# Fitting a minibinder to a sigma factor

How can one small protein cover oily side chains while also accommodating the charged groups beside them? That is the problem posed by a largely helical site on a sigma-70 family RNA polymerase sigma factor from Actinomycetes, where aromatic and aliphatic residues lie alongside arginines.

Target sequence: MTPTPRGAPPFDEIVRRHGATVLRVCRAVLGPGPDADDAWSETFLSALRVWPAPVDNVEAWLVRIAHRKAIDVIRGRERRAVPTAEPAPSEARPAVDPAADATDEVWAAVADLPERQRLAVAYHWFGGLPHTETAELTGSTPAAVRRAAADGLATLRRVLAVHPTSDDPGAAQSPSSRRTGAHP

Starting binder, 72 residues: PTVKEQFHALKDYIVEKYSGDSFIVDNMRKLVAGVDNDDVETIEKAFDNLPDLSEKDYSAVFLLLILFLPVQ

Predicted starting complex, target first:
Amino acid sequence: MTPTPRGAPPFDEIVRRHGATVLRVCRAVLGPGPDADDAWSETFLSALRVWPAPVDNVEAWLVRIAHRKAIDVIRGRERRAVPTAEPAPSEARPAVDPAADATDEVWAAVADLPERQRLAVAYHWFGGLPHTETAELTGSTPAAVRRAAADGLATLRRVLAVHPTSDDPGAAQSPSSRRTGAHP
Amino acid sequence: PTVKEQFHALKDYIVEKYSGDSFIVDNMRKLVAGVDNDDVETIEKAFDNLPDLSEKDYSAVFLLLILFLPVQ
């Protein structure tokens, strides 16, 4: 019999409560697939090693660990992406998998965002972090995070919303950009 | 149908599917109330309380959010 509800919950309860959130964050940052699953597992293994943790917000703490694990994966990918004359074609990721859940399309689209936008969407929307905490985690400002998240959502809107059922006011072809903006 | 109408239809589906889970039902209703009032803080908080939706249902809610939320 568990002694009191004020003590730290057993760790299997922490995985049950927060597992889906952490997995979505990992998938948003890394794309669907084994790397996201591995980052998820590494997050909870790292958390287990120090549980119980003296934290006010357990989910935010787990998202911070997941961020570190995901960044390790990204940096490992960059080291392994040394240019070669004949890079091997990827067989692990067909363009369309007819058996794939539409959910995988969402996570793939998020993972294709530029890093700042991808992290802002992942941590704020899927991780549930306020813009201030997301900024602390990513070494940015709340204003920059808000802009990056908004830009990310706008891109996702264009990529994933295949039908313009809500009249898209920006559908007309833009004239040439005003790239004559101020620069020294 | 409008994005708000699609949110209401999705809410009706989720409320029926998860009828045994008052926390999910209450937060889905709060999310749609936030949509009706253009109250982004309410939407964000309610969405943060919906991680236990299936991946398909969670993704559907998020897809409607990106269609609704303003692009700035």

All structures and binding changes here come from computation, and none has been checked by experiment. Each mutant is made from and compared with the reference, the best design so far.

## 1. Y58E and V71D

Problem: Suppose Y58E and V71D enter the binder. What happens to binding?

Solution: It probably weakens greatly, so the start remains the reference. Y58, in binder helix 4, rests against target R24 and F126, while loop residue V71 grazes target A154 and R157. The mutant cannot be placed reliably on the target. Losing the aromatic ring may matter, but the two mutations are not separated.

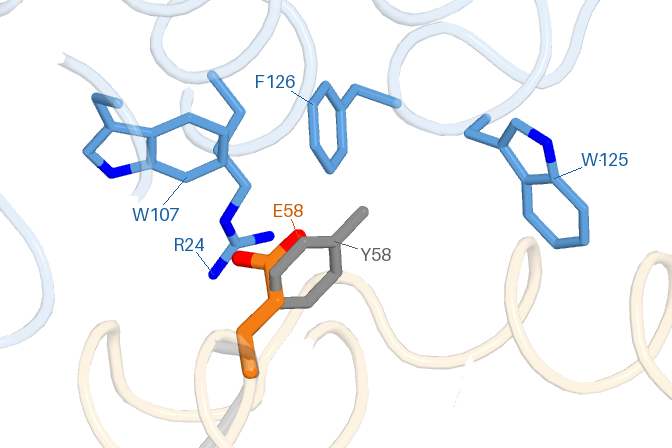
Y58E is overlaid on the earlier pose, with the old side chain gray, the new one orange, and target R24, W107, W125 and F126 blue. In every panel, a dashed line is a polar contact in that particular model; the description keeps to bonds found in a majority of the models.

## 2. L69D and P70G

Problem: Are L69D and P70G likely to make the binder stickier?

Solution: Yes, likely stickier, and this mutant becomes the reference. In helix 4, L69 lies against target W125, whereas D69 forms a salt bridge with target R157, and binder V71 now meets W125. Neither proline nor glycine at loop position 70 holds a steady contact. The new charge pair, a more flexible loop, or both could be responsible.

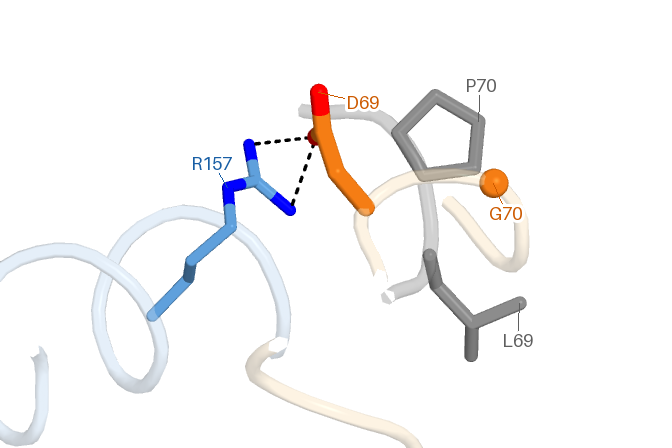
L69D and P70G appear near target R157, with the old binder overlaid on the new pose.

## 3. E55T and Y58E

Problem: A colleague thinks E55T with Y58E binds more poorly than the reference. Is that so?

Solution: Yes, far more poorly by prediction, and both are discarded. In helix 4, E55 pairs with target R24 and R27, and Y58 covers target R24 and F126. No dependable binding mode remains, plausibly because a complementary charge and an aromatic surface vanish together.

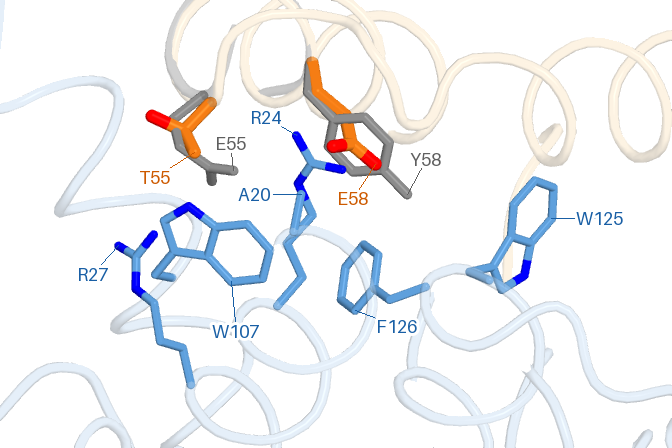
E55T and Y58E are overlaid on the earlier pose near target R24, R27 and F126.

## 4. E44S, L65Y and L67I

Problem: Would you keep or drop the mutant with E44S, L65Y and L67I?

Solution: Drop it; predicted binding suffers badly. E44, in helix 3, hydrogen-bonds to target H124 and leans on target W125. In helix 4, L65 brushes that tryptophan and L67 meets target A161. Serine may be too short to replace glutamate, but the mutant's placement is too uncertain to tell.

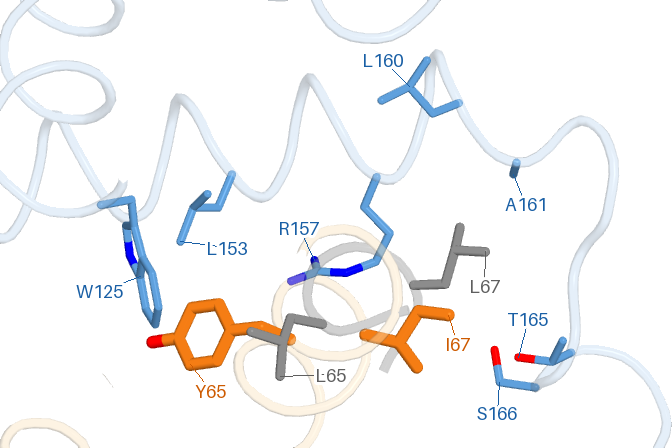
L67I and L65Y are shown with target W125, R157, L160 and A161.

## 5. E44Y and S54W

Problem: Pick the word for binding with E44Y and S54W: stronger or weaker?

Solution: Weaker, by a large predicted margin, so the reference stands. E44Y replaces the binder's hydrogen-bond partner for target H124, and S54W puts a bulky ring in a loop where serine only skims target R24. Either could explain why no convincing complex emerges.

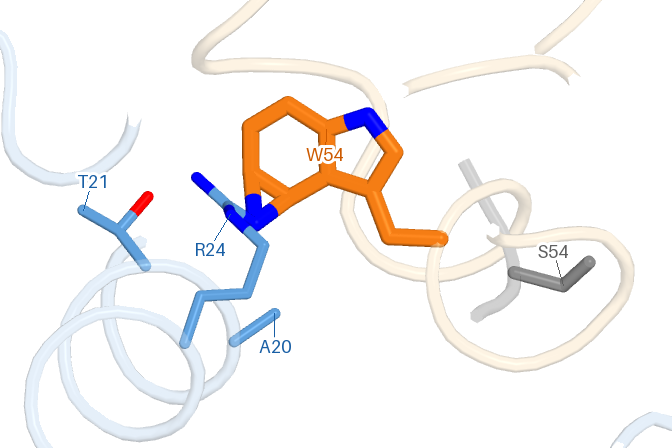
S54W is shown with target A20, T21 and R24.

## 6. E44K, D48S and L53A

Problem: Rate E44K, D48S and L53A together: helps, hurts or neutral?

Solution: The set hurts modelled binding severely and is dropped. E44K reverses the charge beside target H124 and W125, while D48 has only a glancing contact with target G128 to lose. Loop residue L53 hydrogen-bonds to target R24 through its backbone, which alanine also has. With no trustworthy mutant structure, the cause stays open.

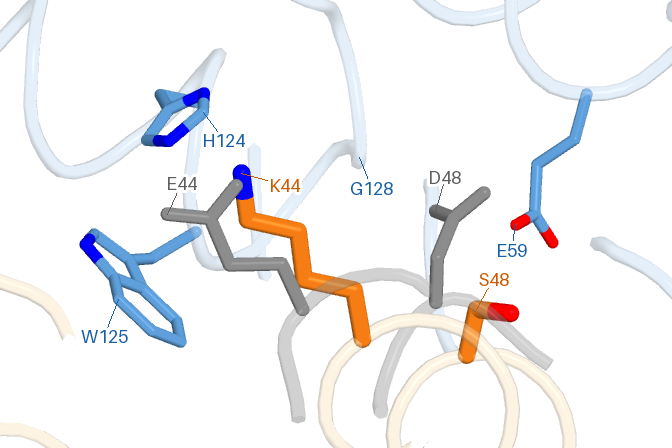
E44K and D48S are shown with target E59, H124, W125 and G128.

## 7. E55D and I66V

Problem: Suppose E55D and I66V are introduced. How does binding respond?

Solution: It likely improves, making this the new reference. Both helix 4 side chains shrink but keep their partners: D55 still bridges to target R24 and R27, and V66 still sits against target L156 and R157. These contacts do not explain the gain.

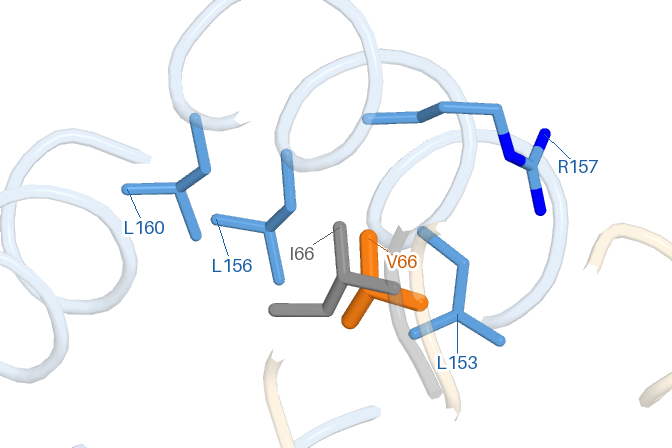
I66V is shown with target L153, L156, R157 and L160.

## 8. D48N and D55E

Problem: Should D48N and D55E make the binder stickier?

Solution: No, binding is likely about the same, and the reference stays. D48N removes a negative charge near target E59, leaving light contact with target H124, W125 and G128. Binder E55 keeps the salt bridge to target R24 but here lacks the one to R27. The effects may cancel, or both may be small.

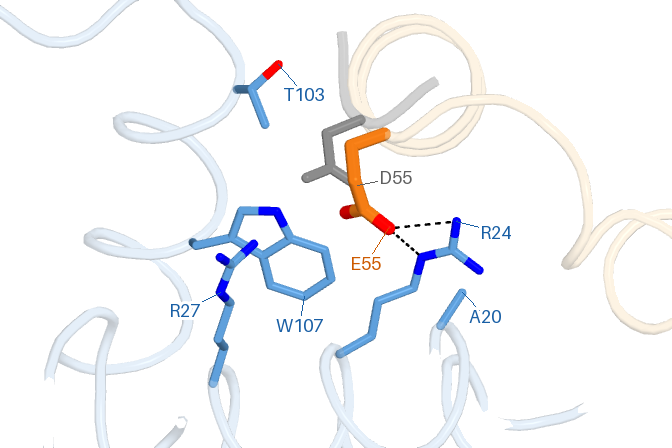
D55E is shown with target R24, R27, T103 and W107.

## 9. L63K and G70D

Problem: A colleague expects L63K with G70D to weaken binding. Do you agree?

Solution: No, predicted binding is comparable, though neither mutation is carried forward. In helix 4, K63 retains leucine's contact with target L160, reaches V106 and forms a salt bridge with E105. Binder D70 now meets target R157, and binder L67 meets L160. The added contacts bring no clear gain, perhaps because charged groups must shed water to make them.

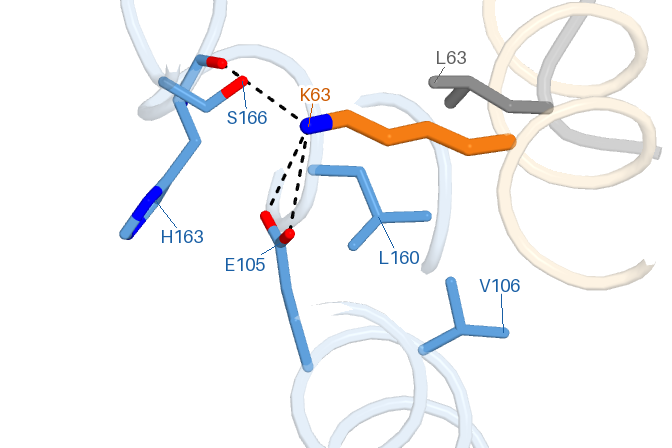
L63K is shown with target E105, V106 and L160.

## 10. V61L, F62M and D69L

Problem: Would you keep V61L, F62M and D69L as a set?

Solution: Drop it; computed binding falls sharply. F62, in helix 4, nestles among target V106, W125, F126, L153 and L156, whereas M62 retains only F126, and the binder shifts. D69L trades the salt bridge to target R157 for packing against W125 and L153, while binder V71 leaves W125. Position 61 has no steady contact either way. Losing the phenyl ring is the likeliest cause, though it is not isolated.

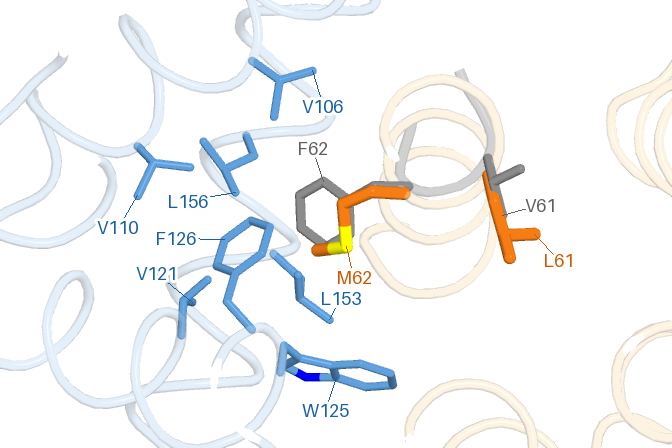
F62M and V61L are shown with target V106, W125, F126, L153 and L156.

## 11. E44H, L53N and Q72L

Problem: Is binding stronger or weaker with E44H, L53N and Q72L?

Solution: Much weaker in the prediction, so none is kept. Binder E44 and L53 hydrogen-bond to target H124 and R24 respectively, while terminal Q72 just grazes target A149, A150 and L153. The mutant finds no reliable position, and the mutations at 44 and 53 seem the likelier causes.

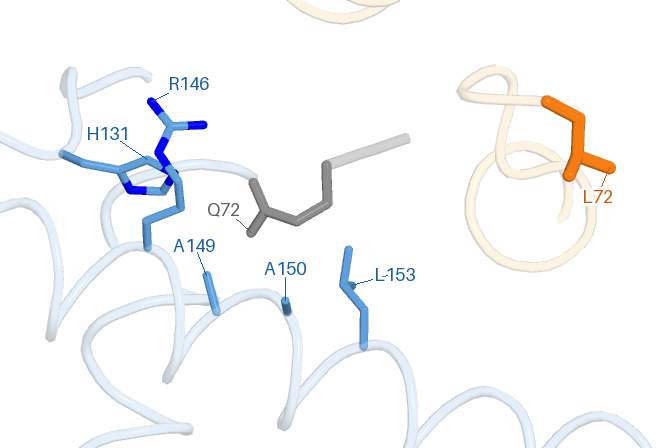
Q72L is overlaid on the earlier pose near target A149, A150 and L153.

## 12. L53F and D55A

Problem: Does L53F with D55A help, hurt or do neither?

Solution: It is predicted to hurt greatly and is set aside. Alanine cannot reproduce the salt bridges from binder D55 to target R24 and R27, and phenylalanine may distort the loop whose backbone holds R24. Both ideas are inferences, as the mutant complex is poorly defined.

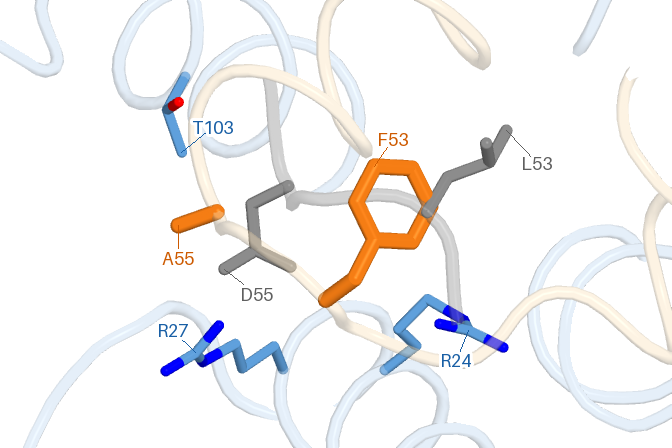
D55A and L53F are shown with target R24, R27 and T103.

## 13. F47V and V66R

Problem: Suppose the binder takes on F47V and V66R. What follows?

Solution: Binding probably weakens drastically, and the reference holds. F47, in helix 3, lies against target W125, and V66 against target L156 and R157. No credible complex results. Valine offers less surface than phenylalanine, and a new arginine may be repelled by target R157.

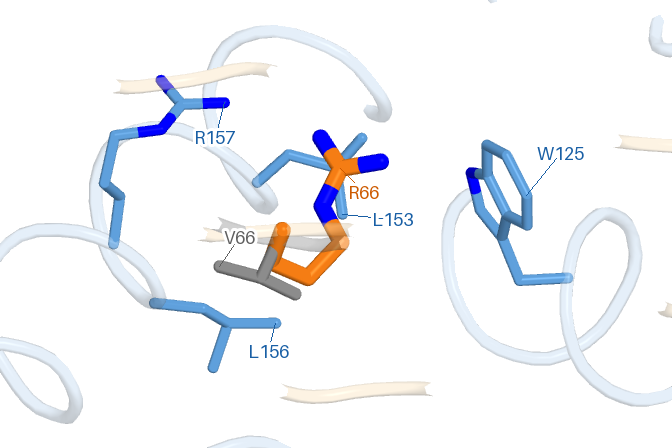
V66R is overlaid on the earlier pose near target L153, L156 and R157.

## 14. F47Y and L53Q

Problem: Is a binder with F47Y and L53Q likely to be stickier?

Solution: No, likely far less sticky, so both are dropped. F47Y adds a hydroxyl to the ring touching target W125, and L53Q puts a polar side chain on the loop that holds target R24. Added polarity may disturb packing at either spot, though the new contacts cannot be assigned.

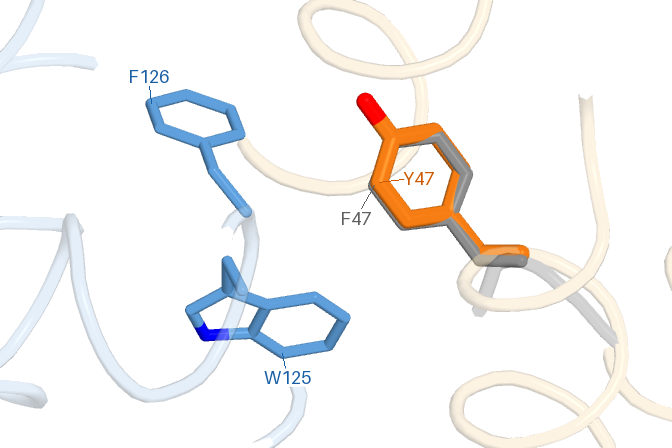
F47Y is overlaid on the earlier pose near target W125 and F126.

## 15. D48N and L65F

Problem: A colleague suspects that D48N with L65F binds less well. What is your view?

Solution: The prediction agrees, and the reference stays. Binder N48 again removes the like charge near target E59, and F65 presses on target W125, which leucine only brushes. However, binder D69 loses its salt bridge to target R157. Since D48N also appears in neutral mutant 8, suspicion leans toward the bulkier F65.

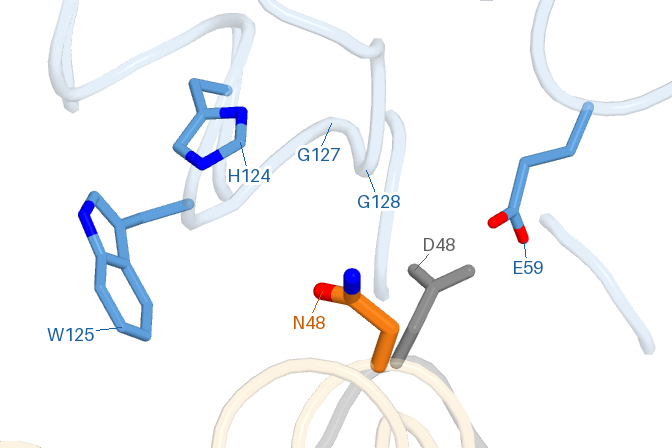
D48N is shown with target E59, H124, W125 and G128.

## 16. L53Q and Y58Q

Problem: Keep or drop L53Q with Y58Q?

Solution: Drop it; expected binding suffers heavily. Binder L53 and Y58 both engage target R24, and Y58 also meets target F126. Glutamine presumably replaces neither the leucine's oily bulk nor the tyrosine's flat ring, and the mutant has no clear placement.

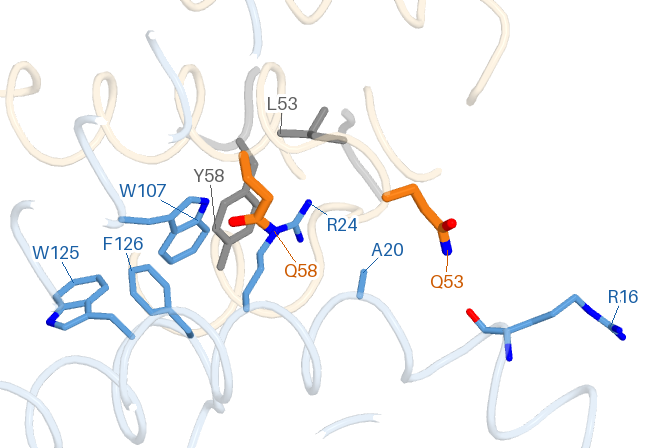
Y58Q and L53Q are overlaid on the earlier pose near target R24 and F126.

## 17. D55E, S59V and D69L

Problem: Which word fits binding with D55E, S59V and D69L: stronger or weaker?

Solution: Stronger, by a large predicted margin, and this becomes the reference. In helix 4, S59 touches only target T103, whereas V59 also reaches V106 and W107. Binder E55 keeps the bridges to target R24 and R27, lies against T103 and W107, and hydrogen-bonds to W107. Binder L69 exchanges target R157 for W125 and L153. Target W125 also gains binder I43 while losing F62 and V71.

Better nonpolar packing by V59 is an attractive explanation, since D55E and D69L each appear earlier in mutants that bring no gain, but the three may cooperate.

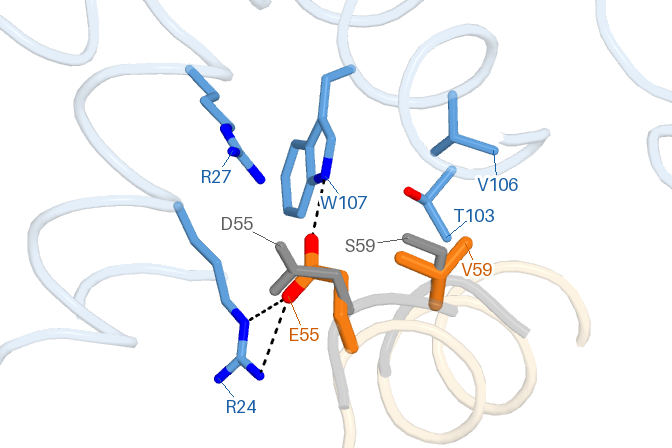
D55E and S59V are shown with target R24, R27, T103, V106 and W107.

## 18. L53F and V59E

Problem: Rate L53F with V59E: helps, hurts or neutral?

Solution: The pair hurts predicted binding greatly and is not kept. V59E puts a charge where valine fits against target T103, V106 and W107, and L53F alters the loop bonded to target R24. No reliable complex emerges. Burying a carboxylate may be costly, but L53F could share the blame.

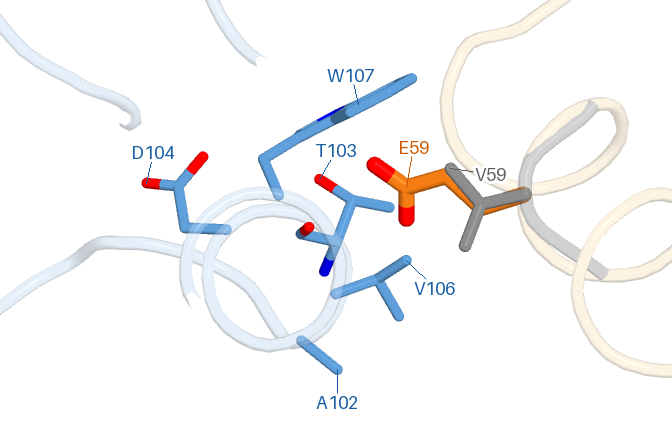
V59E is overlaid on the earlier pose near target T103, V106 and W107.

## What the target wants

The best design overall is mutant 17, predicted to bind far better than the start. It carries S59V, I66V and P70G, with positions 55 and 69 back at their starting residues.

Final sequence: PTVKEQFHALKDYIVEKYSGDSFIVDNMRKLVAGVDNDDVETIEKAFDNLPDLSEKDYVAVFLLLVLFLGVQ

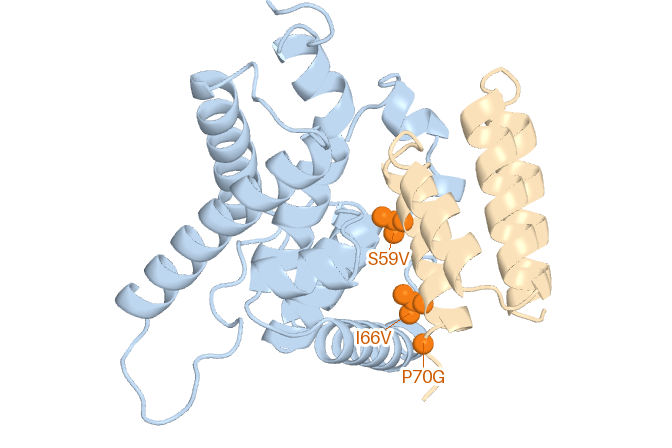
The final complex shows the target in pale blue and the binder in pale orange, with side chains that differ from the start as orange spheres.

The predictions favor a nonpolar face on binder helix 4: valine at 59 against target V106 and W107, aromatic Y58 and F62 around target F126, and a compact aliphatic residue at 66 beside target L156. They also favor an acid at 55 for target R24 and R27, and E44 and F47 in helix 3 by target H124 and W125. Position 69 appears to accept leucine or aspartate, with different partners for each.

The predictions disfavor charges at binder positions 58, 59 and 66, loss of the ring at 62, and larger rings at 65. Every mutant replacing E44, F47 or L53 also fares far worse, even though L53 bonds through its backbone. Because all these mutations come in combinations, each single-position preference remains an inference.